The target was a DUF985 domain-containing protein from Bacteroidota.

Target sequence: MQLLNLLNKYRMNASKLIQELNLQPHPEGGYYKETYRGEPRIKLDNGKERNSSTAIYYMLTNEDKSHFHKVLSDEIWLFHQGETIIIYEIDQHGELVTHLLGINFSKGESPQIVIPKGNWFAAQIESKTGFSLVSCIVAPGFEFEDFILANKQELLSQYSKYHDIISEMSL

Starting nanobody (VHH) sequence: QVQLVESGGGLVQAGDSLRLSCAASGRTDSIYWMGWFRQAPGKERERVASIWTKQGITDYADSVKGRFTISRDNAKRTLYLQMNTLKPEDTAVYYCAAVVSTMEEYWGQGTQVTVSS

The predicted pose of the binder on its target:
């Protein structure tokens, strides 16, 4: 009993983390909080301006998916705790790249993954139960108008050899 | 600033239908996402349905797929949730939410839906 109480003290569950970090429901599912929005303004190639960077806490649960989408800036995923996240990326050559975000280096996991701007990507936790807490950093900073959700049929027609994963991870 | 006001909740029997409305006002052209959430007593608020407003793409929680339909009337600036084949498990306060380009969230006051068996 005392060891179990000690383990619970050092390993927060999802509900406690949501409360302690003041996380809010995310539009895609899961929970998030923007923790940083850099004051300097950066001019993008398309003439729009953005903050220098943005950072969020992001929590995915086993019931959530980040469906295939792209953003106009590079996005860095930083693992903090919980289950391994699988990130599916279609790279600049149209090839599917699978990333394992986590801390088990012998399994080929990395605690830091960069998704280049303009690449389609999707994410879910590997486990059937539990959650994962990460940070996502976007530089230049994120605005929701930059978020382009994939149309499933258009993505399937463009990348037909990845039909199964696109069907599973697209809306 | 965006303001959201829900309406259409009430007490119904299992198997009934209800349609919730969410009237949006203010700078509604900055909205990129809208959704319906619900919260039963003692439970976490959960996403029910969502719509990416510029692309028109929708998504649903597994528990409501095939029974609930989210839609939006851009001219009236109103978000709808059509709830068919209601179950006692659907009993909750339902909230409308919107997210604007800078990820600021706006929430309505909520409307109670009670489904008796």
């Amino acid at each position: 009993m005392q060891l179990l109480n000690l383990l619970n003290k050092y390993r927060m569950n999802a509900s406690k983390l949501i409360q302690e970090l003041n996380l809010q429901p995310h539009p895609e599912g899961g929970y998030y909080k923007e923790t940083y929005r850099g004051e300097p303004r950066i001019k993008l190639d398309n003439g729009k301006e953005r903050n220098s960077s943005t950072a969020i806490y992001y929590m995915l649960t086993n019931e959530d998916k980040s469906h295939f989408h792209k953003v106009l800036s590079d996005e860095i995923w930083l693992f903090h705790q919980g289950e391994t996240i699988i990130i599916y990326e279609i790279d600049q050559h149209g090839e599917l790249v699978t990333h394992l975000l986590g801390i088990n280096f012998s399994k080929g996991e990395s605690p830091q993954i960069v998704i280049p701007k303009g690449n389609w990507f999707a994410a879910q936790i590997e486990s059937k139960t539990g959650f994962s807490l990460v940070s996502c950093i976007v530089a230049p900073g994120f605005e929701f108008e930059d978020f382009i959700l994939a149309n499933k049929q258009e993505l399937l027609s463009q990348y037909s050899k990845y039909h199964d994963i696109i069907s599973e991870m697209s809306l | 600033q965006v303001q959201l006001v829900e309406s259409g909740g009430g007490l119904v029997q299992a198997g009934d239908s209800l349609r919730l409305s969410c009237a949006a006002s203010g700078r509604t052209d900055s909205i990129y996402w809208m959704g319906w959430f619900r919260q039963a007593p003692g439970k976490e608020r959960e996403r029910v349905a969502s719509i990416w407003t510029k692309q028109g793409i929708t998504d649903y929680a597994d528990s409501v797929k095939g029974r609930f339909t989210i839609s939006r009337d851009n001219a009236k600036r109103t978000l709808y949730l059509q709830m068919n084949t209601l179950k006692p498990e659907d009993t909750a306060v339902y909230y409308c939410a919107a997210v604007v380009s800078t990820m600021e969230e706006y929430w309505g006051q909520g409307t109670q839906v009670t489904v008796s068996s």

All structures and effects on binding described here were computed, not measured.

The first variant, S50N+T58L in CDR2, was predicted to weaken binding greatly relative to the starting design. Binder S50 had grazed target P27, while T58 made no consistent contact. The variant could not be placed reliably on the target; asparagine may have crowded P27, but neither replacement was tested alone.

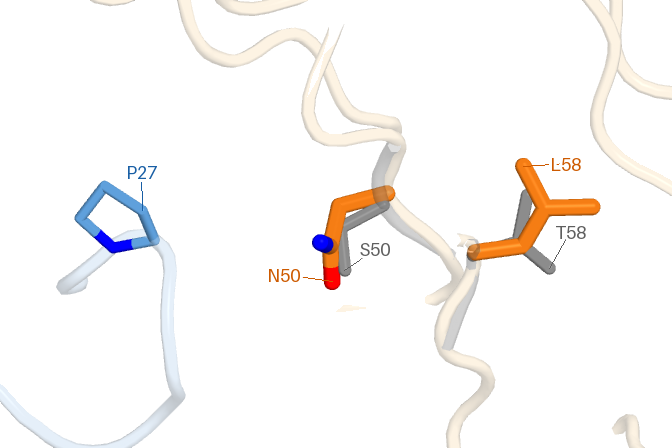
S50N+T58L is overlaid on the starting pose near target P27, with old side chains in gray, new ones in orange and target residues in blue. Dashes in these pictures mark polar contacts in a single prediction; the description keeps to bonds found in a majority of the models.

T102N+M103L, in CDR3, was computed to be highly unfavorable. The backbones of binder T102 and M103 had hydrogen-bonded to target R37 and Y32, respectively, and the methionine had rested against target Y32, F142 and F144. No dependable binding pose emerged, possibly because the new side chains altered how the loop fitted this aromatic patch.

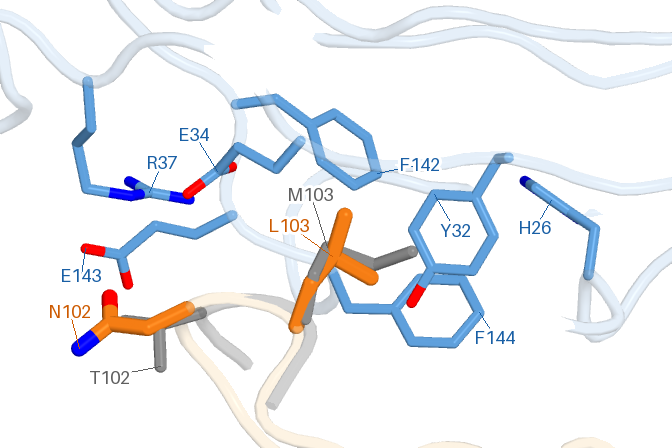
T102N+M103L is overlaid on the starting pose beside target Y32, R37, F142 and F144.

With V99Y+S101Y, also in CDR3, the nanobody was far less likely to bind, by the model. Binder V99 had contacted target P27 and F144, and S101 had formed a hydrogen bond to target E143 and a backbone-to-backbone one with F144. Two added rings may have been hard to accommodate together, although the variant's pose was too uncertain to show this.

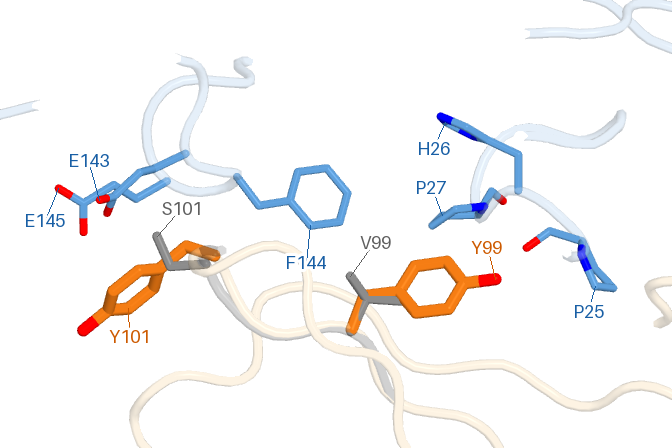
V99Y+S101Y is superimposed on the starting pose near target P27, E143 and F144.

W33I+M103S was predicted to be severely damaging. In the binder's CDR1, W33 had lain against target P27 and F144 and hydrogen-bonded to the P27 backbone, a bond that an isoleucine side chain cannot make. Both replacements removed nonpolar surface facing target F144, which may explain why no convincing complex was obtained.

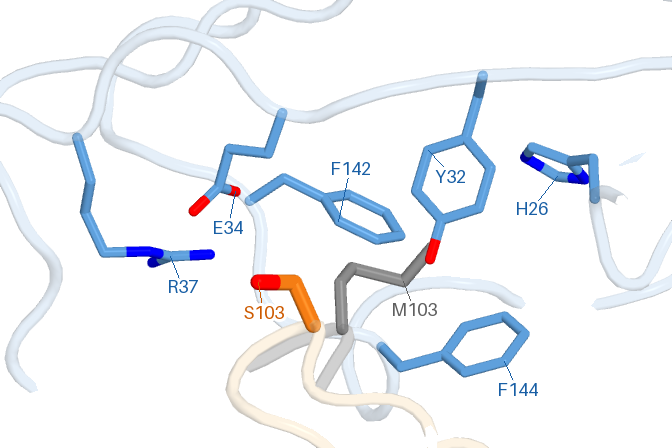
M103S is overlaid on the starting pose among target Y32, E34, F142 and F144.

The variant Y32K+V99E was predicted to be strongly deleterious, leaving the starting design as the current lead. Binder Y32, in CDR1, had contacted target F144 and E145 and hydrogen-bonded to the latter. The variant had no reliable pose. Although lysine could in principle pair with target E145, glutamate would probably pay a high price for shedding water beside the nonpolar target residues P27 and F144.

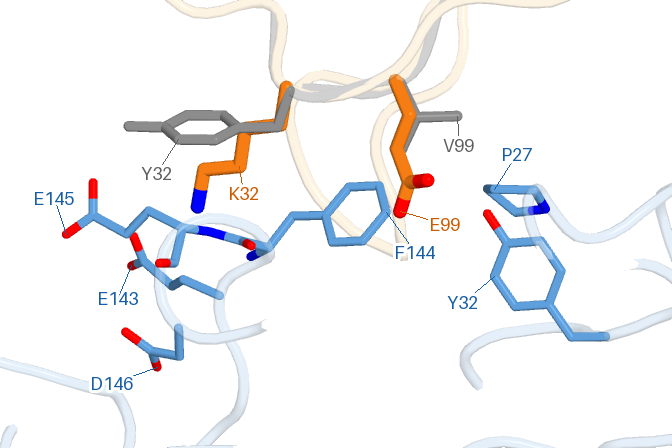
Y32K+V99E is superimposed on the starting pose near target P27, F144 and E145.

T58A+E105V was predicted to strengthen binding and became the current lead. Binder position 58 made no stable contact before or after. In CDR3, E105 had touched and hydrogen-bonded to target Y32, whereas V105 gave up the bond and lay against both target Q24 and Y32. Framework W107 gained a hydrogen bond to target Q24, while binder I57 lost contact with target L171 and binder S101 its bond to target E143. Closer engagement of Q24 may have helped, but the gain could not be assigned to either replacement.

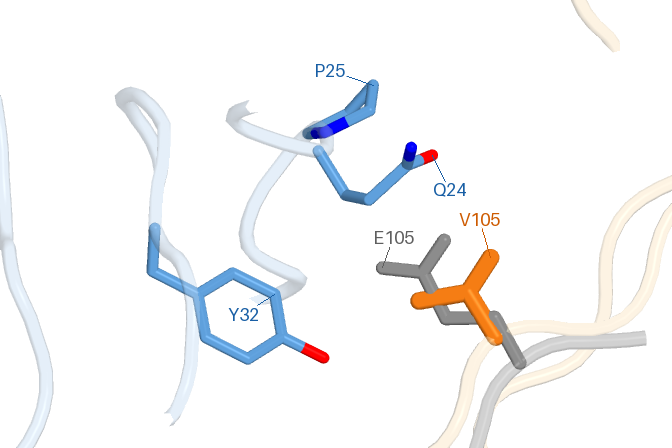
E105V is shown with target Q24, P25 and Y32.

On this new background, S101F was computed to be unfavorable. The backbone hydrogen bond with target F144 survived, and the added ring leaned against target E143. An acidic side chain is a poor partner for phenylalanine, so a small polar residue probably suited this CDR3 site better.

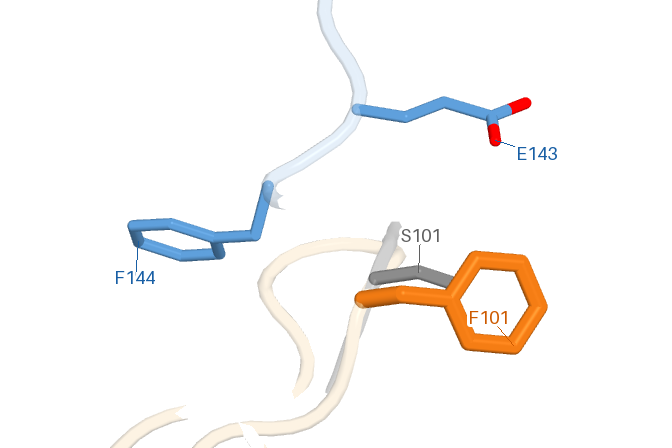
S101F is shown beside target E143 and F144.

The neighboring replacement V100I was predicted to be neutral and was not kept. Valine and isoleucine each only brushed target F144, so the extra carbon apparently had little to engage.

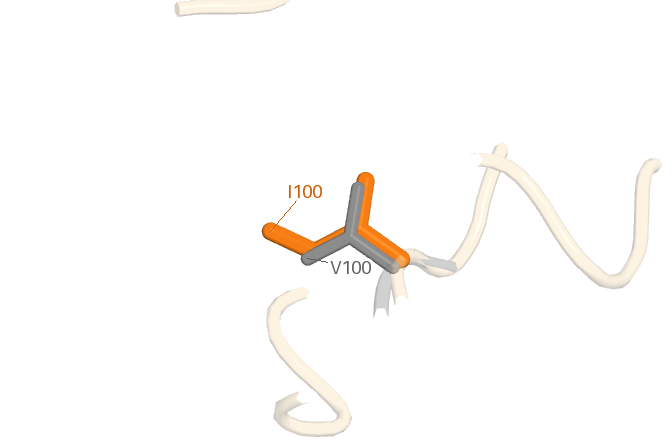
V100I is shown with no target residue near enough to be drawn.

T102W was predicted to weaken binding. Binder T102 had rested against target R37 and hydrogen-bonded to it through the backbone, whereas tryptophan made only marginal contact. Binder V105 and W107 also lost their interactions with target Q24, although I57 regained target L171. The large indole seemed to shift the nanobody on the target.

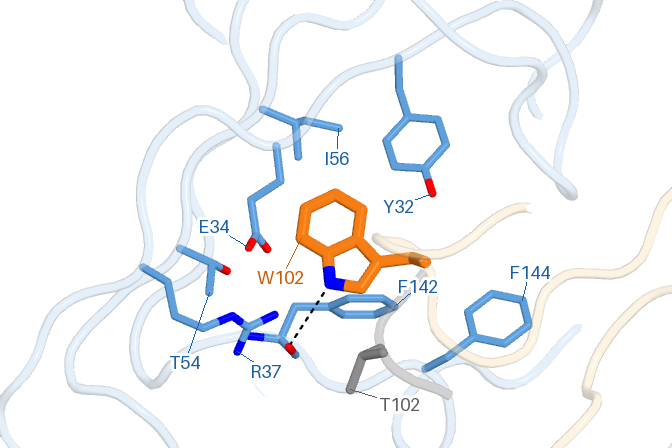
T102W is shown near target Y32, E34, R37 and F142, with the previous binder overlaid on the new pose.

By the model, Y32H+Q55F made the nanobody much less likely to bind. Histidine at binder position 32 still touched target F144 but lost both the contact and the hydrogen bond with target E145. In CDR2, F55 met target L149 more fully than glutamine had. That added nonpolar contact may have been too little to offset the loss at E145.

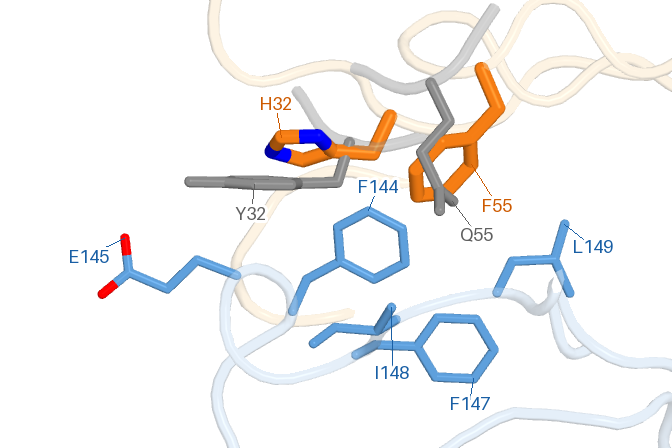
Y32H+Q55F is shown with target F144, E145 and L149.

Y32S+Q55G, at the same positions, was computed to be very unfavorable. Serine also retained target F144 without reaching E145, and glycine gave up the slight contact with target L149. Elsewhere, binder I57 gained target L171 and V105 lost target Q24. Both variants suggested a role for the reach of tyrosine, though neither separated it from the change at position 55.

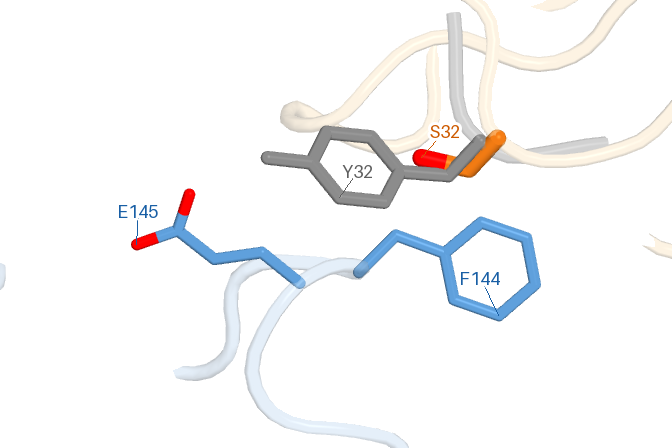
Y32S is shown beside target F144 and E145.

W33M+W52E was predicted to weaken binding sharply. Both binder tryptophans had contacted target P27 and F144, and W52, in CDR2, had also covered target E28, F147 and L149. The model found no trustworthy pose. Losing two broad rings probably stripped the hydrophobic center of the interface, and the new glutamate may have been repelled by target E28.

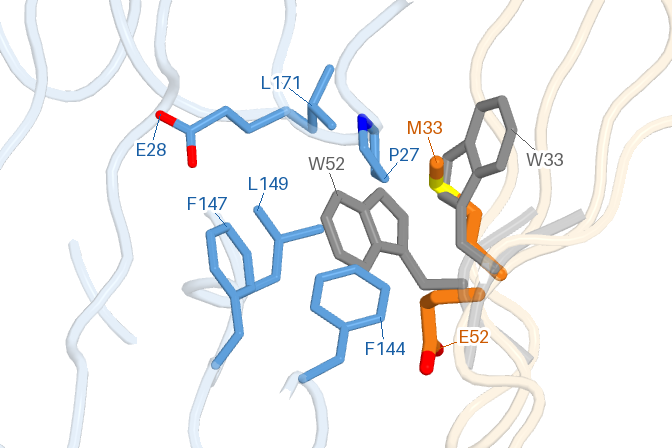
W33M+W52E is overlaid on the current lead's pose near target P27, E28, F144, F147 and L149.

The single replacement V105K was predicted to be highly damaging. Valine had sat against target Q24 and Y32, and the lysine variant could not be positioned with any certainty. Because glutamate had been accommodated here in the starting design, the likelier problem was lysine's positive charge or length rather than polarity itself.

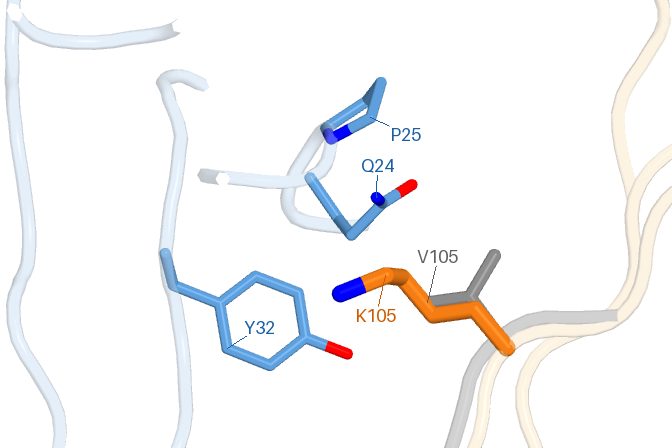
V105K is overlaid on the current lead's pose beside target Q24, P25 and Y32.

Q55L+S101G was predicted to be deleterious. Leucine, like glutamine, only skimmed target L149, and glycine preserved the backbone bond with target F144, but binder W52 lost contact with target E28. These small differences did not clearly explain the result; greater CDR3 flexibility from glycine was one possibility.

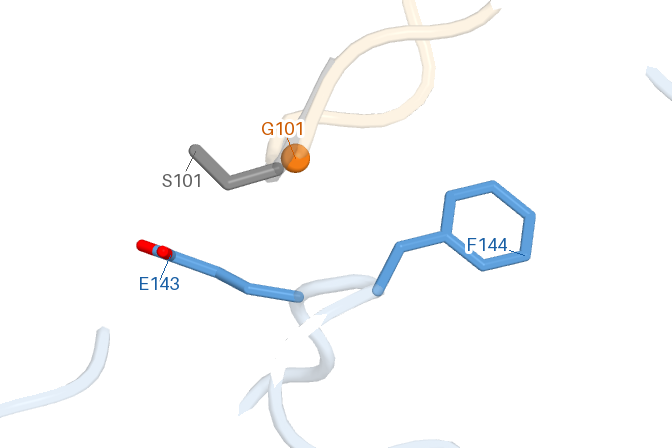
S101G is shown with target E143 and F144.

V99W was predicted to be beneficial and was carried into the current lead. Tryptophan kept valine's contacts with target P27 and F144, extended to target H26 and Y32, and formed hydrogen bonds to that tyrosine and the target P25 backbone. Binder W33 gained target E28 and F147, and framework R47 gained target G29. In exchange, binder Y32 lost its hydrogen bond to target E145, and W52 lost target P27 and E28. The indole apparently filled space that valine had left open, so bulk at position 99 alone was unlikely to explain the V99Y+S101Y result.

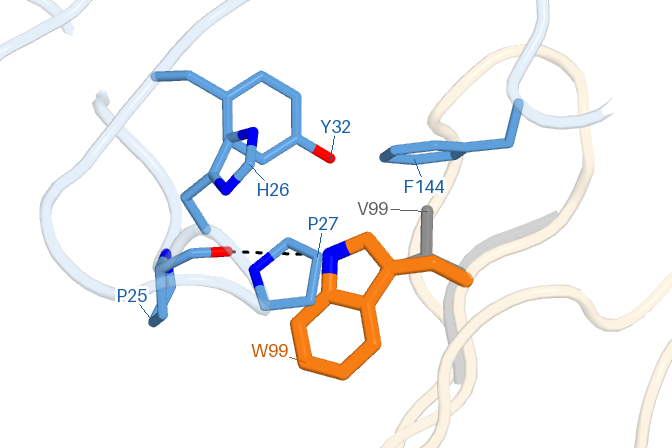
V99W is shown among target P25, H26, P27, Y32 and F144.

M103S+V105E was computed to be favorable and became the current lead. Serine exchanged methionine's interactions with target Y32, F142 and F144 for a contact with target E34. Binder V105 had by now only grazed target Y32, and the restored glutamate lightly touched target Q24 and Y32. In the framework, F37 gained target H26 and E44 gained target I18 and Y31, while CDR3 W99 lost its bond to target P25 and its close fit against target Y32. A smaller residue at 103 may have let the loop resettle, though this was not isolated. M103S had fared very differently alongside W33I, suggesting that its effect depended on the surrounding residues or had been masked there.

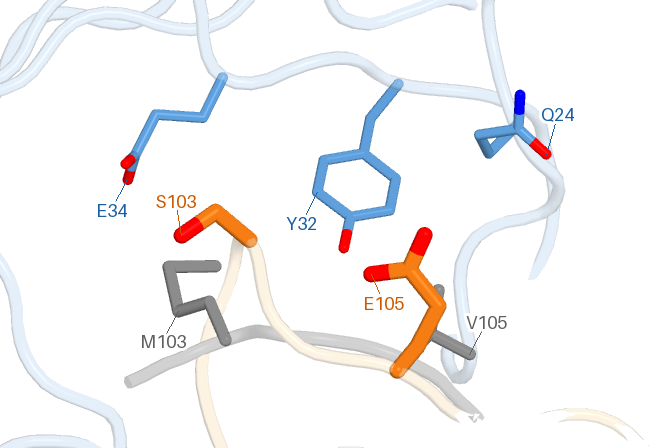
M103S+V105E is shown near target Q24, Y32 and E34, with the previous binder overlaid on the new pose.

D29E, in CDR1, was predicted to be tolerated, with essentially no change, and was not adopted. Neither acidic side chain made lasting contact with the target.

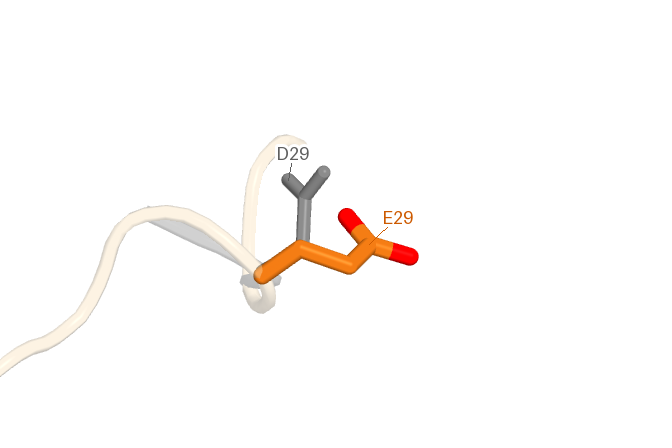
D29E is shown with no target residue close enough to appear.

The best design overall carried T58A+V99W+M103S, with position 105 back at its original glutamate. By the model, it was far more likely to bind than the starting nanobody, and its interface was predicted with confidence.

Final sequence: QVQLVESGGGLVQAGDSLRLSCAASGRTDSIYWMGWFRQAPGKERERVASIWTKQGIADYADSVKGRFTISRDNAKRTLYLQMNTLKPEDTAVYYCAAWVSTSEEYWGQGTQVTVSS

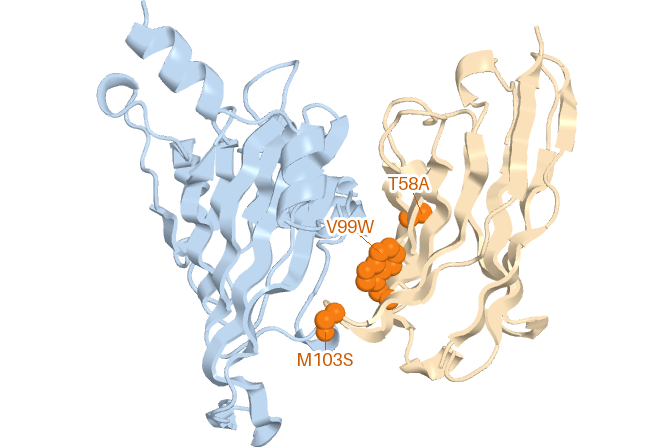
The whole final complex is shown with the target in pale blue, the binder in pale orange and the side chains that differ from the start as orange spheres.

Overall, the predictions favored large aromatic side chains over the target's P27, F144, F147 and L149. Binder W33, W52 and W99 all converged on target F144, with W99 also hydrogen-bonding to target Y32, while binder Y32 spanned target F144 and E145. At the edges, binder Q55, I57 and D59 covered target L149 and L171, and framework F37, R45 and W107 surrounded target P25. The middle of CDR3 appeared best served by small polar residues: serine at 101 and 103, and threonine at 102, which in the final model hydrogen-bonded to target Y32, E34 and R37 and contacted target F142 and F144.

The predictions disfavored bulky rings at binder positions 101 and 102 and lysine at 105. With less certainty, because the replacements came in pairs, they also argued against shortening binder Y32, giving up W33 or W52, enlarging S50, or placing an acid at 52 or 99. Conservative replacements at binder positions 29 and 100, which made little or no contact, offered no predicted gain.